# A helical minibinder against a Cytophagales 5-formyltetrahydrofolate cyclo-ligase

The starting design was a 65-residue minibinder that laid two helices across a largely helical face of its target, a 5-formyltetrahydrofolate cyclo-ligase from Cytophagales.

Target sequence: MRKADLRKLMLQQRKALPLEEVNFRSQRMASLFFQRFRLNPGITVHVFLPIIRNKEVNTWPFIERLRLEHPEVRVAVPVTDITENNLSHHILTDEAVLVENAWGIPEPQHAHVISAAEVDMVLLPLLAFDKTGHRVGYGKGYYDRFLADCRPNVLKIGLSLEPPVEQIADAGLHDIPLDFAITPAGIWAF

Starting binder: MIELLKRILRRILEAQDALQPEYVERRRKGESVAGVLAAHGRLTKAYQETYAALIRERKEERARQ

Here is the predicted structure of the unmutated complex.
Amino acid sequence: MRKADLRKLMLQQRKALPLEEVNFRSQRMASLFFQRFRLNPGITVHVFLPIIRNKEVNTWPFIERLRLEHPEVRVAVPVTDITENNLSHHILTDEAVLVENAWGIPEPQHAHVISAAEVDMVLLPLLAFDKTGHRVGYGKGYYDRFLADCRPNVLKIGLSLEPPVEQIADAGLHDIPLDFAITPAGIWAF
Amino acid sequence: MIELLKRILRRILEAQDALQPEYVERRRKGESVAGVLAAHGRLTKAYQETYAALIRERKEERARQ
């Protein structure tokens, strides 16, 4: 199945999920994350903020547990730069005020900007992934460009409400694969 | 107070995790999960309220220093 077809299919499947189901699955995925991955003091974990109307994985259980259980870990969030078609990366503090941009995406106010090179671990949004670690996003290439600017050893973890598909037929040479994916059923390593 | 709130948050997370076996079993049998999701929602609300209280306590403690 090609990326464009998978995007349509997975967006339709998400629309059908009740929000409480998304939240339940997301909490389970957060539990799996904290059971599996070592979070050394001083690392920076990059995590997207969920767009609720799109039924994205609810990442607040991840962020809140990082703050509760790993206060020495920095949490960074993306901010979409629509004019440059790119992401900027901001430290999210407990005191941050979030304001939705013109596209309804939450953004922190007055947050410290960091470079992609400072990031140790990325929790990636996706619509689908396959058994080789390739993913389908929303089609703008933001995360592939972001990951290209990261250190080569950055840990890339996809968050998926659904199990993998067999294969993404049109995965490109320049698409950066995942290292892991977390589903409510378990963790995939690639 | 901060340490008490942290302990409460951890207990709520444990209660949420305890719902997983019932959720999995009901899904496997084709039974409704609505009650499990409702219980999870109530725990999530309690977590959110407790977390907000923790953040306020940390902010007040820093302001006194």

Binder residues Gln20 and Tyr23 from helix 1, with Val36, Leu37 and His40 from helix 2, gathered around the target's Phe24. Next to this cluster, binder Tyr23 and Arg27 made polar contacts with target Glu21. Farther along, the N-terminal part of helix 1 lay against target Arg65 and Leu68, while helix 2 ran past target Glu64 to form salt bridges with target Asp94 and Glu95.

All structures here are computer models, and the effects on binding were predicted by evaluating their interfaces, not measured. Each mutant was compared with the parent, meaning the best design up to that point. Mutations always refer to the binder.

## The surface around target Phe24 and Glu21

Tyr23 to Pro, in helix 1, was predicted to be strongly deleterious. The tyrosine had packed against target Glu21 and Phe24 and hydrogen-bonded to Glu21, whereas the mutant could not be placed on the target with confidence. Proline has neither the aromatic ring nor the hydroxyl, and it may also have distorted the helix.

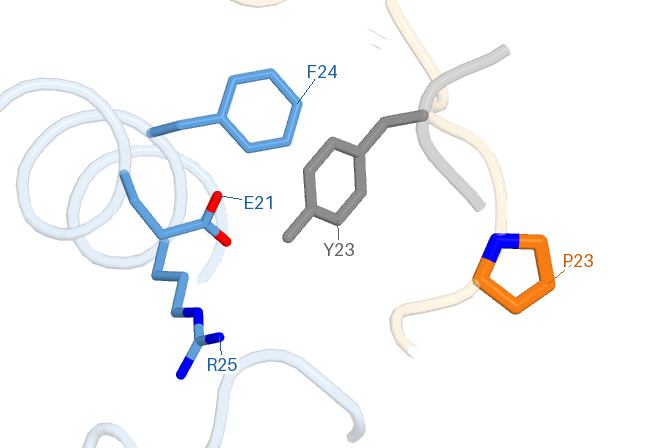
Tyr23 to Pro, laid onto the parent's pose near target Glu21, Phe24 and Arg25, with the old side chain in gray, the new one in orange and target residues in blue. Throughout, dashed lines are the polar contacts of just the one model drawn; only those that persist from model to model count as bonds in the text.

His40 to Tyr, in helix 2, was also predicted to be strongly deleterious. The histidine had rested against target Phe24 and Gln27, and with tyrosine no reliable binding arrangement emerged. The longer side chain may not have fitted the space the imidazole occupied.

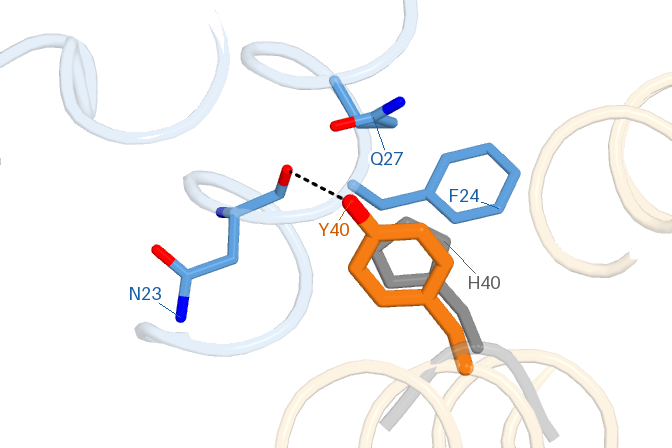
His40 to Tyr, shown with target Asn23, Phe24 and Gln27.

For Leu37 to Met, one helical turn away, the predicted effect was severely deleterious. Leucine had touched target Glu20, Glu21 and Phe24, but the methionine model was too uncertain to assign contacts. Both residues are hydrophobic, so leucine's compact, branched shape probably mattered as well as its nonpolar character.

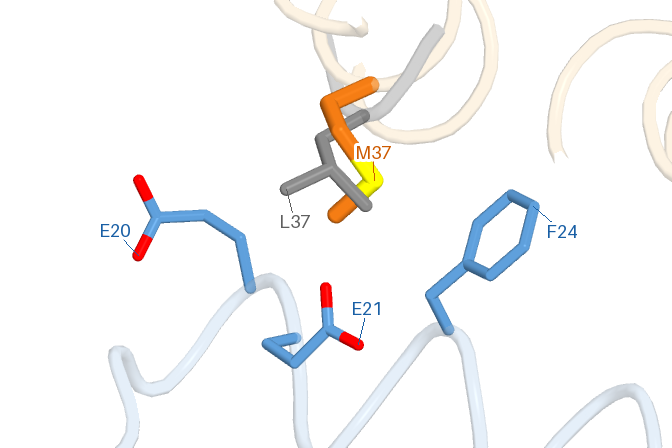
Leu37 to Met, beside target Glu20, Glu21 and Phe24.

Changing His40 to Ile was predicted to be strongly deleterious. No trustworthy pose replaced the histidine's packing on target Phe24 and Gln27. Since a larger aromatic and a branched aliphatic residue both fared badly, the site seemed to suit a small, flat, polar ring.

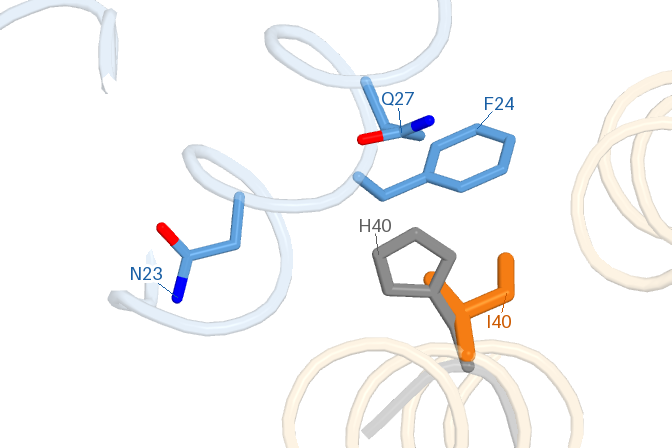
His40 to Ile, with target Asn23, Phe24 and Gln27 drawn.

Tyr23 to Asp was predicted to be highly deleterious, and the binder's position on the target became uncertain. Aspartate removed the ring that had lain against target Phe24. It would also bring a negative charge toward target Glu21, a likely source of repulsion where there had been a hydrogen bond.

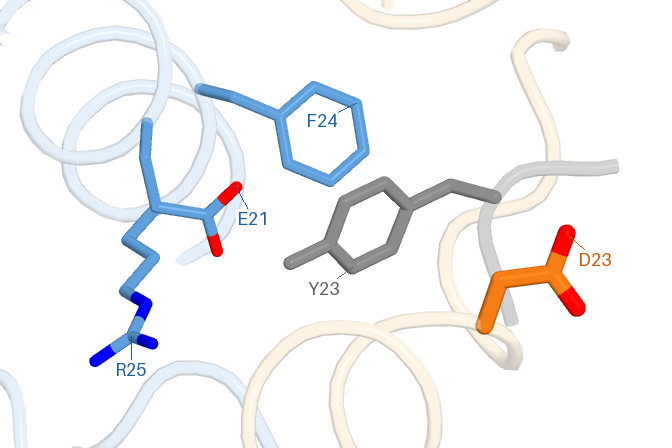
Tyr23 to Asp, near target Glu21, Phe24 and Arg25.

The uncharged counterpart, Tyr23 to Asn, was likewise predicted to be strongly deleterious. Asparagine still touched target Phe24 but neither packed on nor hydrogen-bonded to target Glu21. Binder Arg27 no longer sat close to the like-charged target Arg25, yet any relief was insufficient. Charge alone was thus unlikely to explain the aspartate result, as both side chains are much shorter than tyrosine.

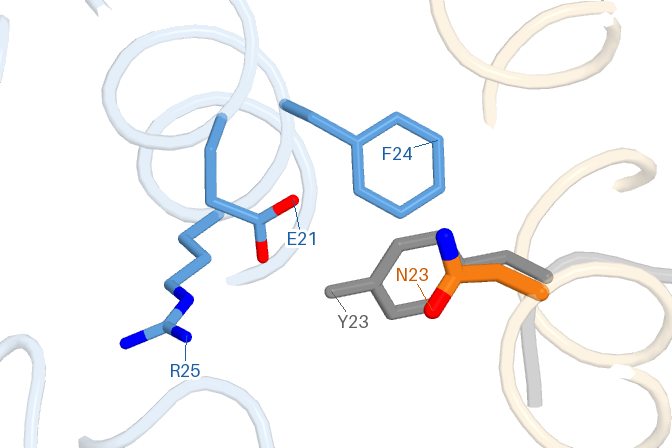
Tyr23 to Asn, shown with target Glu21, Phe24 and Arg25.

Val33 to Trp, in helix 2, was predicted to be neutral. Valine had only grazed target Glu21, while tryptophan donated a hydrogen bond to it. An exposed hydrogen bond competes with water, which may be why it brought no net gain, and the starting design remained the parent.

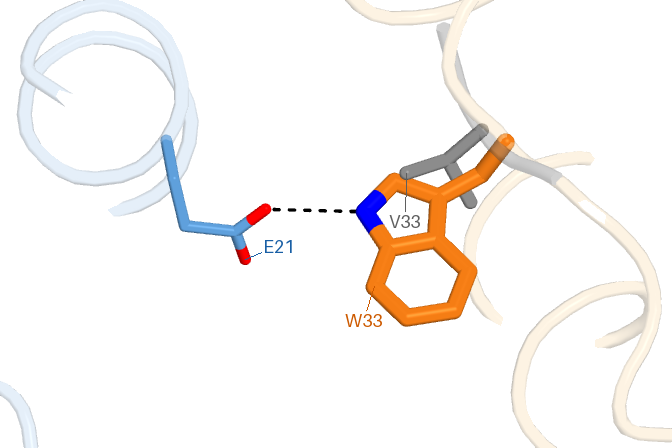
Val33 to Trp, next to target Glu21.

A strongly deleterious effect was predicted for Leu37 to Lys. Lysine might seem a good match for target Glu20 and Glu21, but the mutant had no dependable pose. Leucine had also packed on target Phe24, and, as with methionine, a long flexible chain was apparently a poor substitute for that fit.

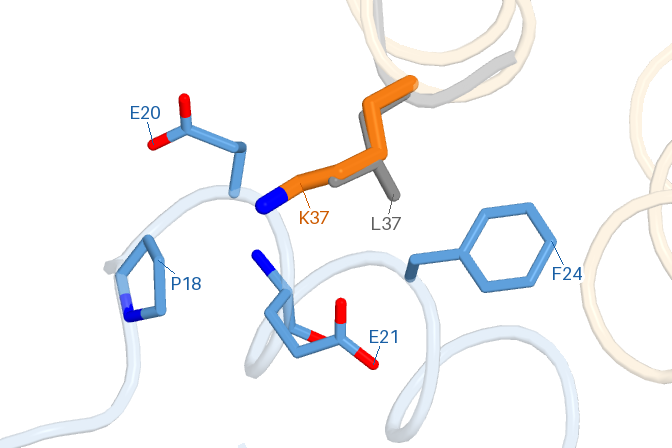
Leu37 to Lys, laid onto the parent's pose near target Pro18, Glu20, Glu21 and Phe24.

Tyr23 to Trp was predicted to be strongly deleterious. The indole kept the packing on target Phe24 but lost tyrosine's packing and hydrogen bond with target Glu21. Nearby, binder Gln20 left Phe24 and hydrogen-bonded to target Arg28. Aromatic character was seemingly not enough without a polar group positioned to meet Glu21.

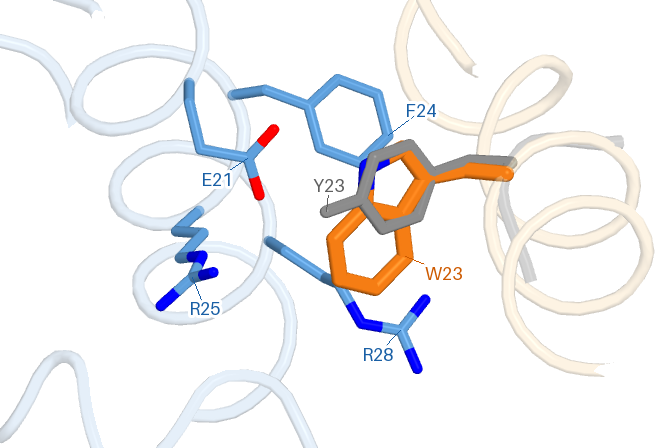
Tyr23 to Trp, among target Glu21, Phe24, Arg25 and Arg28.

## Helix 1 against target Arg65, Leu68 and Glu69

Lys6 to Tyr was predicted to be deleterious. Lysine had packed on target Leu68, and tyrosine touched both Leu68 and Glu69. Binder Tyr51 and Leu54 also came to rest on Leu68, while binder Leu9 lost that contact and binder Gln20 lost its contact with target Phe24. The ring may have shifted the binder, though these mixed changes did not clearly explain the result.

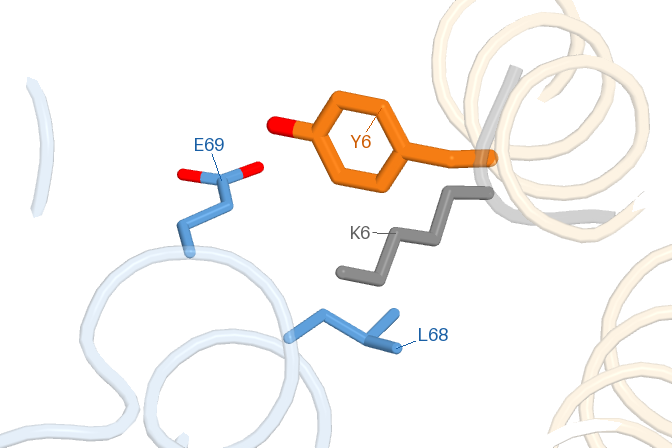
Lys6 to Tyr, beside target Leu68 and Glu69.

Leu13 to Asp, two turns along the same helix, was also predicted to be deleterious. Leucine had packed against target Arg65. Aspartate made no salt bridge with that arginine and instead sat near target Glu69, so the mutation probably traded useful packing for repulsion between acids.

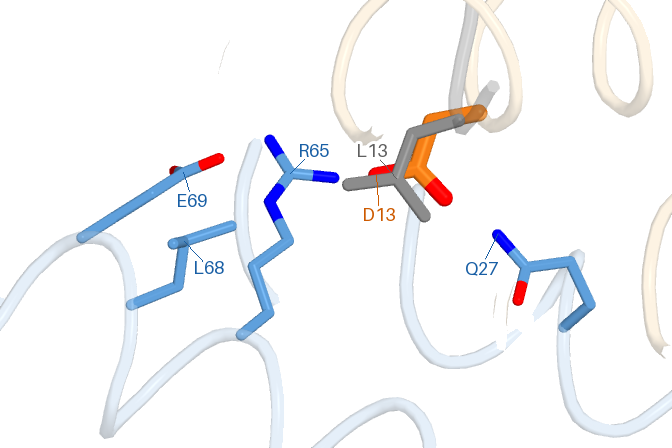
Leu13 to Asp, with target Gln27, Arg65, Leu68 and Glu69.

## The rim at target Glu21 and Arg25

Val33 to Ile was predicted to be beneficial. With one more carbon, the side chain packed against target Glu21, which valine had hardly reached. Binder Leu19 gained packing on target Phe24 as binder Gln20 lost it, and binder Tyr23 added a hydrogen bond to target Arg25. A modest nonpolar extension seemed to seat this end of the binder better, in a way that bulky tryptophan had not. This mutant became the parent.

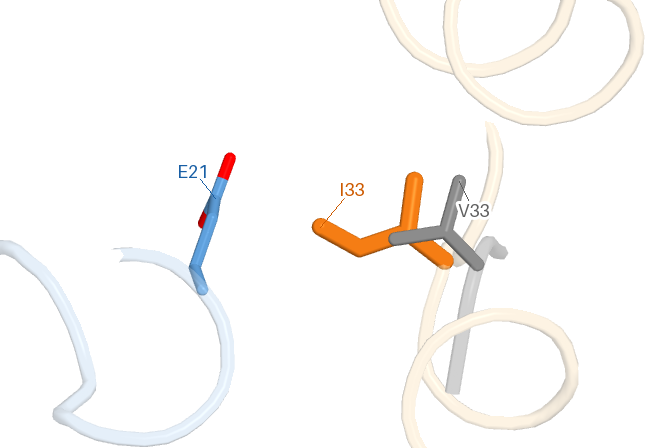
Val33 to Ile, next to target Glu21.

In the new parent, Tyr23 to Leu was predicted to be strongly deleterious. The tyrosine now hydrogen-bonded to both target Glu21 and Arg25 while packing on Glu21 and Phe24, and the leucine mutant could not be docked convincingly. Like the other replacements here, leucine lacked the ring-mounted hydroxyl that appeared to join these nonpolar and polar roles.

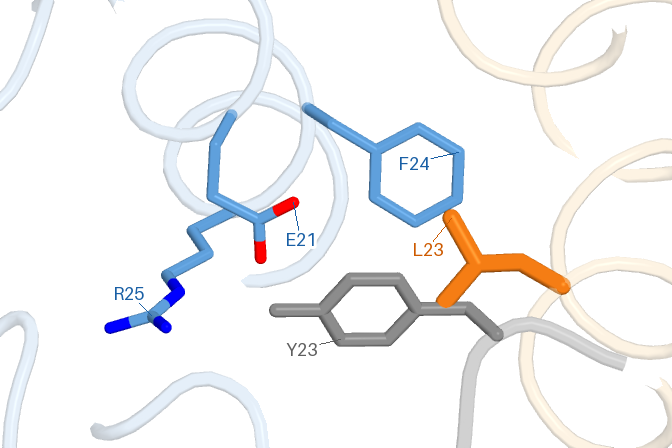
Tyr23 to Leu, near target Glu21, Phe24 and Arg25.

For Arg27 to Tyr, in helix 1, the prediction was strongly deleterious. Arginine had formed a salt bridge with target Glu21 despite lying near target Arg25, and tyrosine merely brushed both. Binder Tyr23 lost its hydrogen bond to Arg25, and binder Ile33 its packing on Glu21. The salt bridge probably outweighed the nearby like charge and helped organize the surrounding contacts.

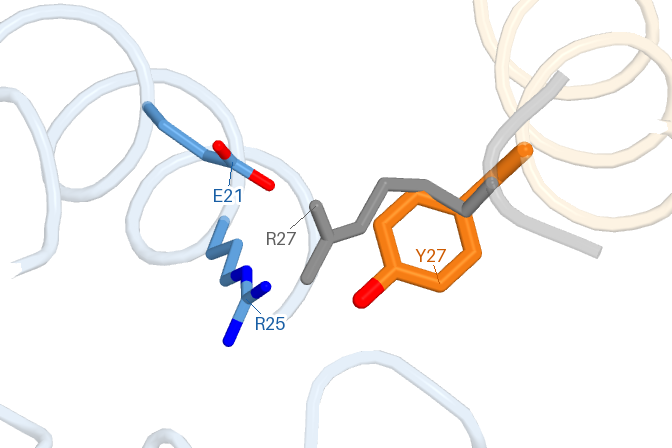
Arg27 to Tyr, shown with target Glu21 and Arg25.

Ile33 to Arg was predicted to be deleterious. The arginine gave up isoleucine's packing on target Glu21 and found no stable partner. Also lost were binder Arg27's salt bridge to Glu21, binder Tyr23's hydrogen bond to target Arg25 and binder Leu19's packing on target Phe24. Gains between binder His40 and target Gln27, and between binder Arg58 and target Asp94, did not compensate. A second arginine may have unsettled the group around Glu21.

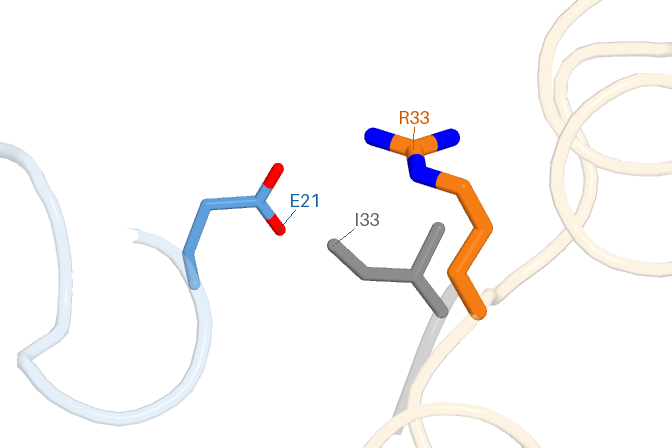
Ile33 to Arg, beside target Glu21.

## Helix 1 beside target Phe24 and Arg28

Leu19 to Val was predicted to be deleterious. Both side chains packed on target Phe24, so the difference showed elsewhere. Binder Tyr23 lost its hydrogen bond to target Arg25, binder Ile33 came off target Glu21 and binder Val36 came off Phe24, although binder Gln20 and His40 gained packing on target Phe24 and Gln27, respectively. Valine is shorter and less suited to helices, and may have altered how the two helices sat around Phe24.

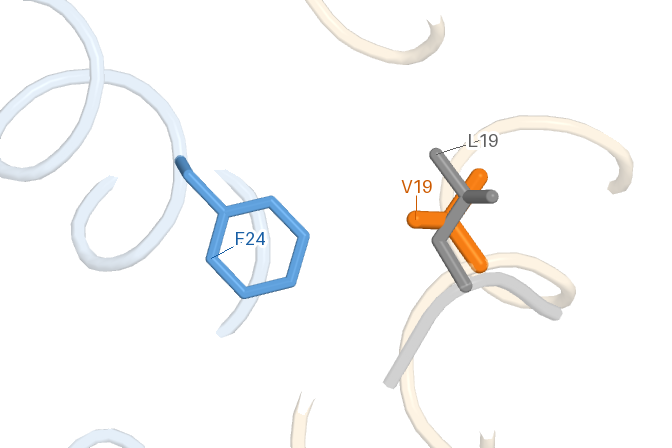
Leu19 to Val, against target Phe24.

The neighboring mutation, Gln20 to Tyr, was predicted to be beneficial. In the parent, glutamine had packed only on target Arg28. Tyrosine kept that contact, added packing on target Phe24 and Pro184, and hydrogen-bonded to the backbone of the target loop at Pro184 and Ala185. Its ring probably bridged the surface between helix and loop while holding the hydroxyl within reach of the main chain. The mutation was carried forward with Ile33.

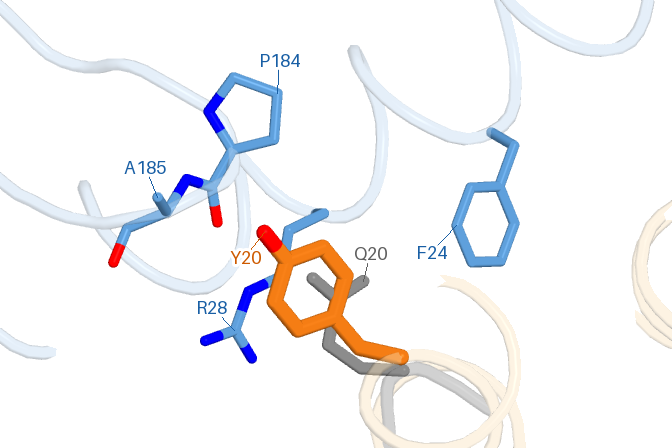
Gln20 to Tyr, among target Phe24, Arg28, Pro184 and Ala185.

Against this parent, Tyr20 to Leu was predicted to be strongly deleterious. Leucine still packed on target Phe24 and Arg28 but lost all contact with the loop at Pro184 and Ala185. Distant gains, binder Tyr47 packing on target Glu64 and binder Arg58 pairing with target Asp94, did not offset this. Together with the glutamine result, this suggested that tyrosine's advantage lay in reaching the loop.

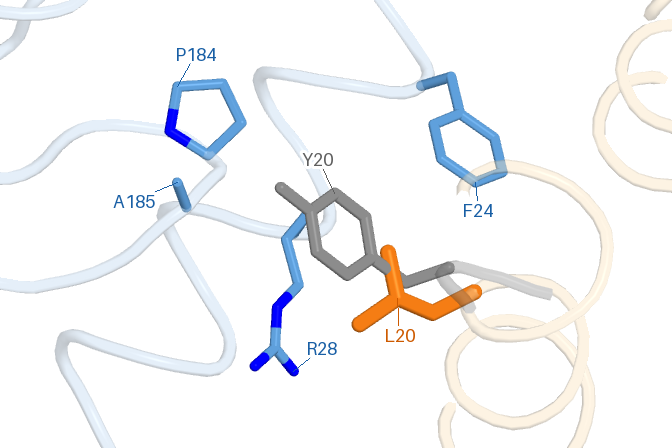
Tyr20 to Leu, shown with target Phe24, Arg28, Pro184 and Ala185.

## The final interface

The best design carried two mutations, Gln20 to Tyr and Val33 to Ile. It was predicted to bind better than the starting design, and its interface was modelled with confidence.

Final binder: MIELLKRILRRILEAQDALYPEYVERRRKGESIAGVLAAHGRLTKAYQETYAALIRERKEERARQ

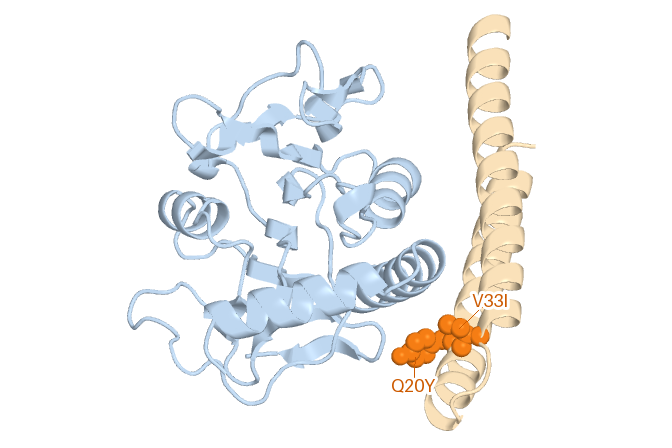
The whole final complex, with the target in pale blue, the binder in pale orange and the mutated side chains Tyr20 and Ile33 as orange spheres.

The predictions favored a binder that closely surrounded target Phe24, using Leu19, Tyr20, Tyr23, Val36, Leu37 and His40. Shape appeared to matter as much as hydrophobicity: leucine was preferred at binder positions 19 and 37, and the small histidine ring at 40. Both tyrosines combined packing with hydrogen bonding, Tyr23 to target Glu21 and Arg25, and Tyr20 to the target backbone at Pro184 and Ala185. Tyr23 tolerated none of the replacements tried.

Around target Glu21, the models favored a salt bridge from binder Arg27 and a medium-sized, branched nonpolar residue at binder position 33. Along helix 1, they favored keeping Lys6 against target Leu68 and Leu13 against target Arg65. Binder Val36, Gln16 (on target Gln27) and Asp17 (hydrogen-bonded to target Ser31) also made contact but were never varied.

The predictions argued against acids near target Glu21 or Glu69, against larger rings at binder positions 6, 23 and 40, and against giving up either tyrosine or the Arg27 salt bridge. They also disfavored placing lysine at binder position 37 or arginine at 33, where close nonpolar packing was preferred even beside the target's glutamates.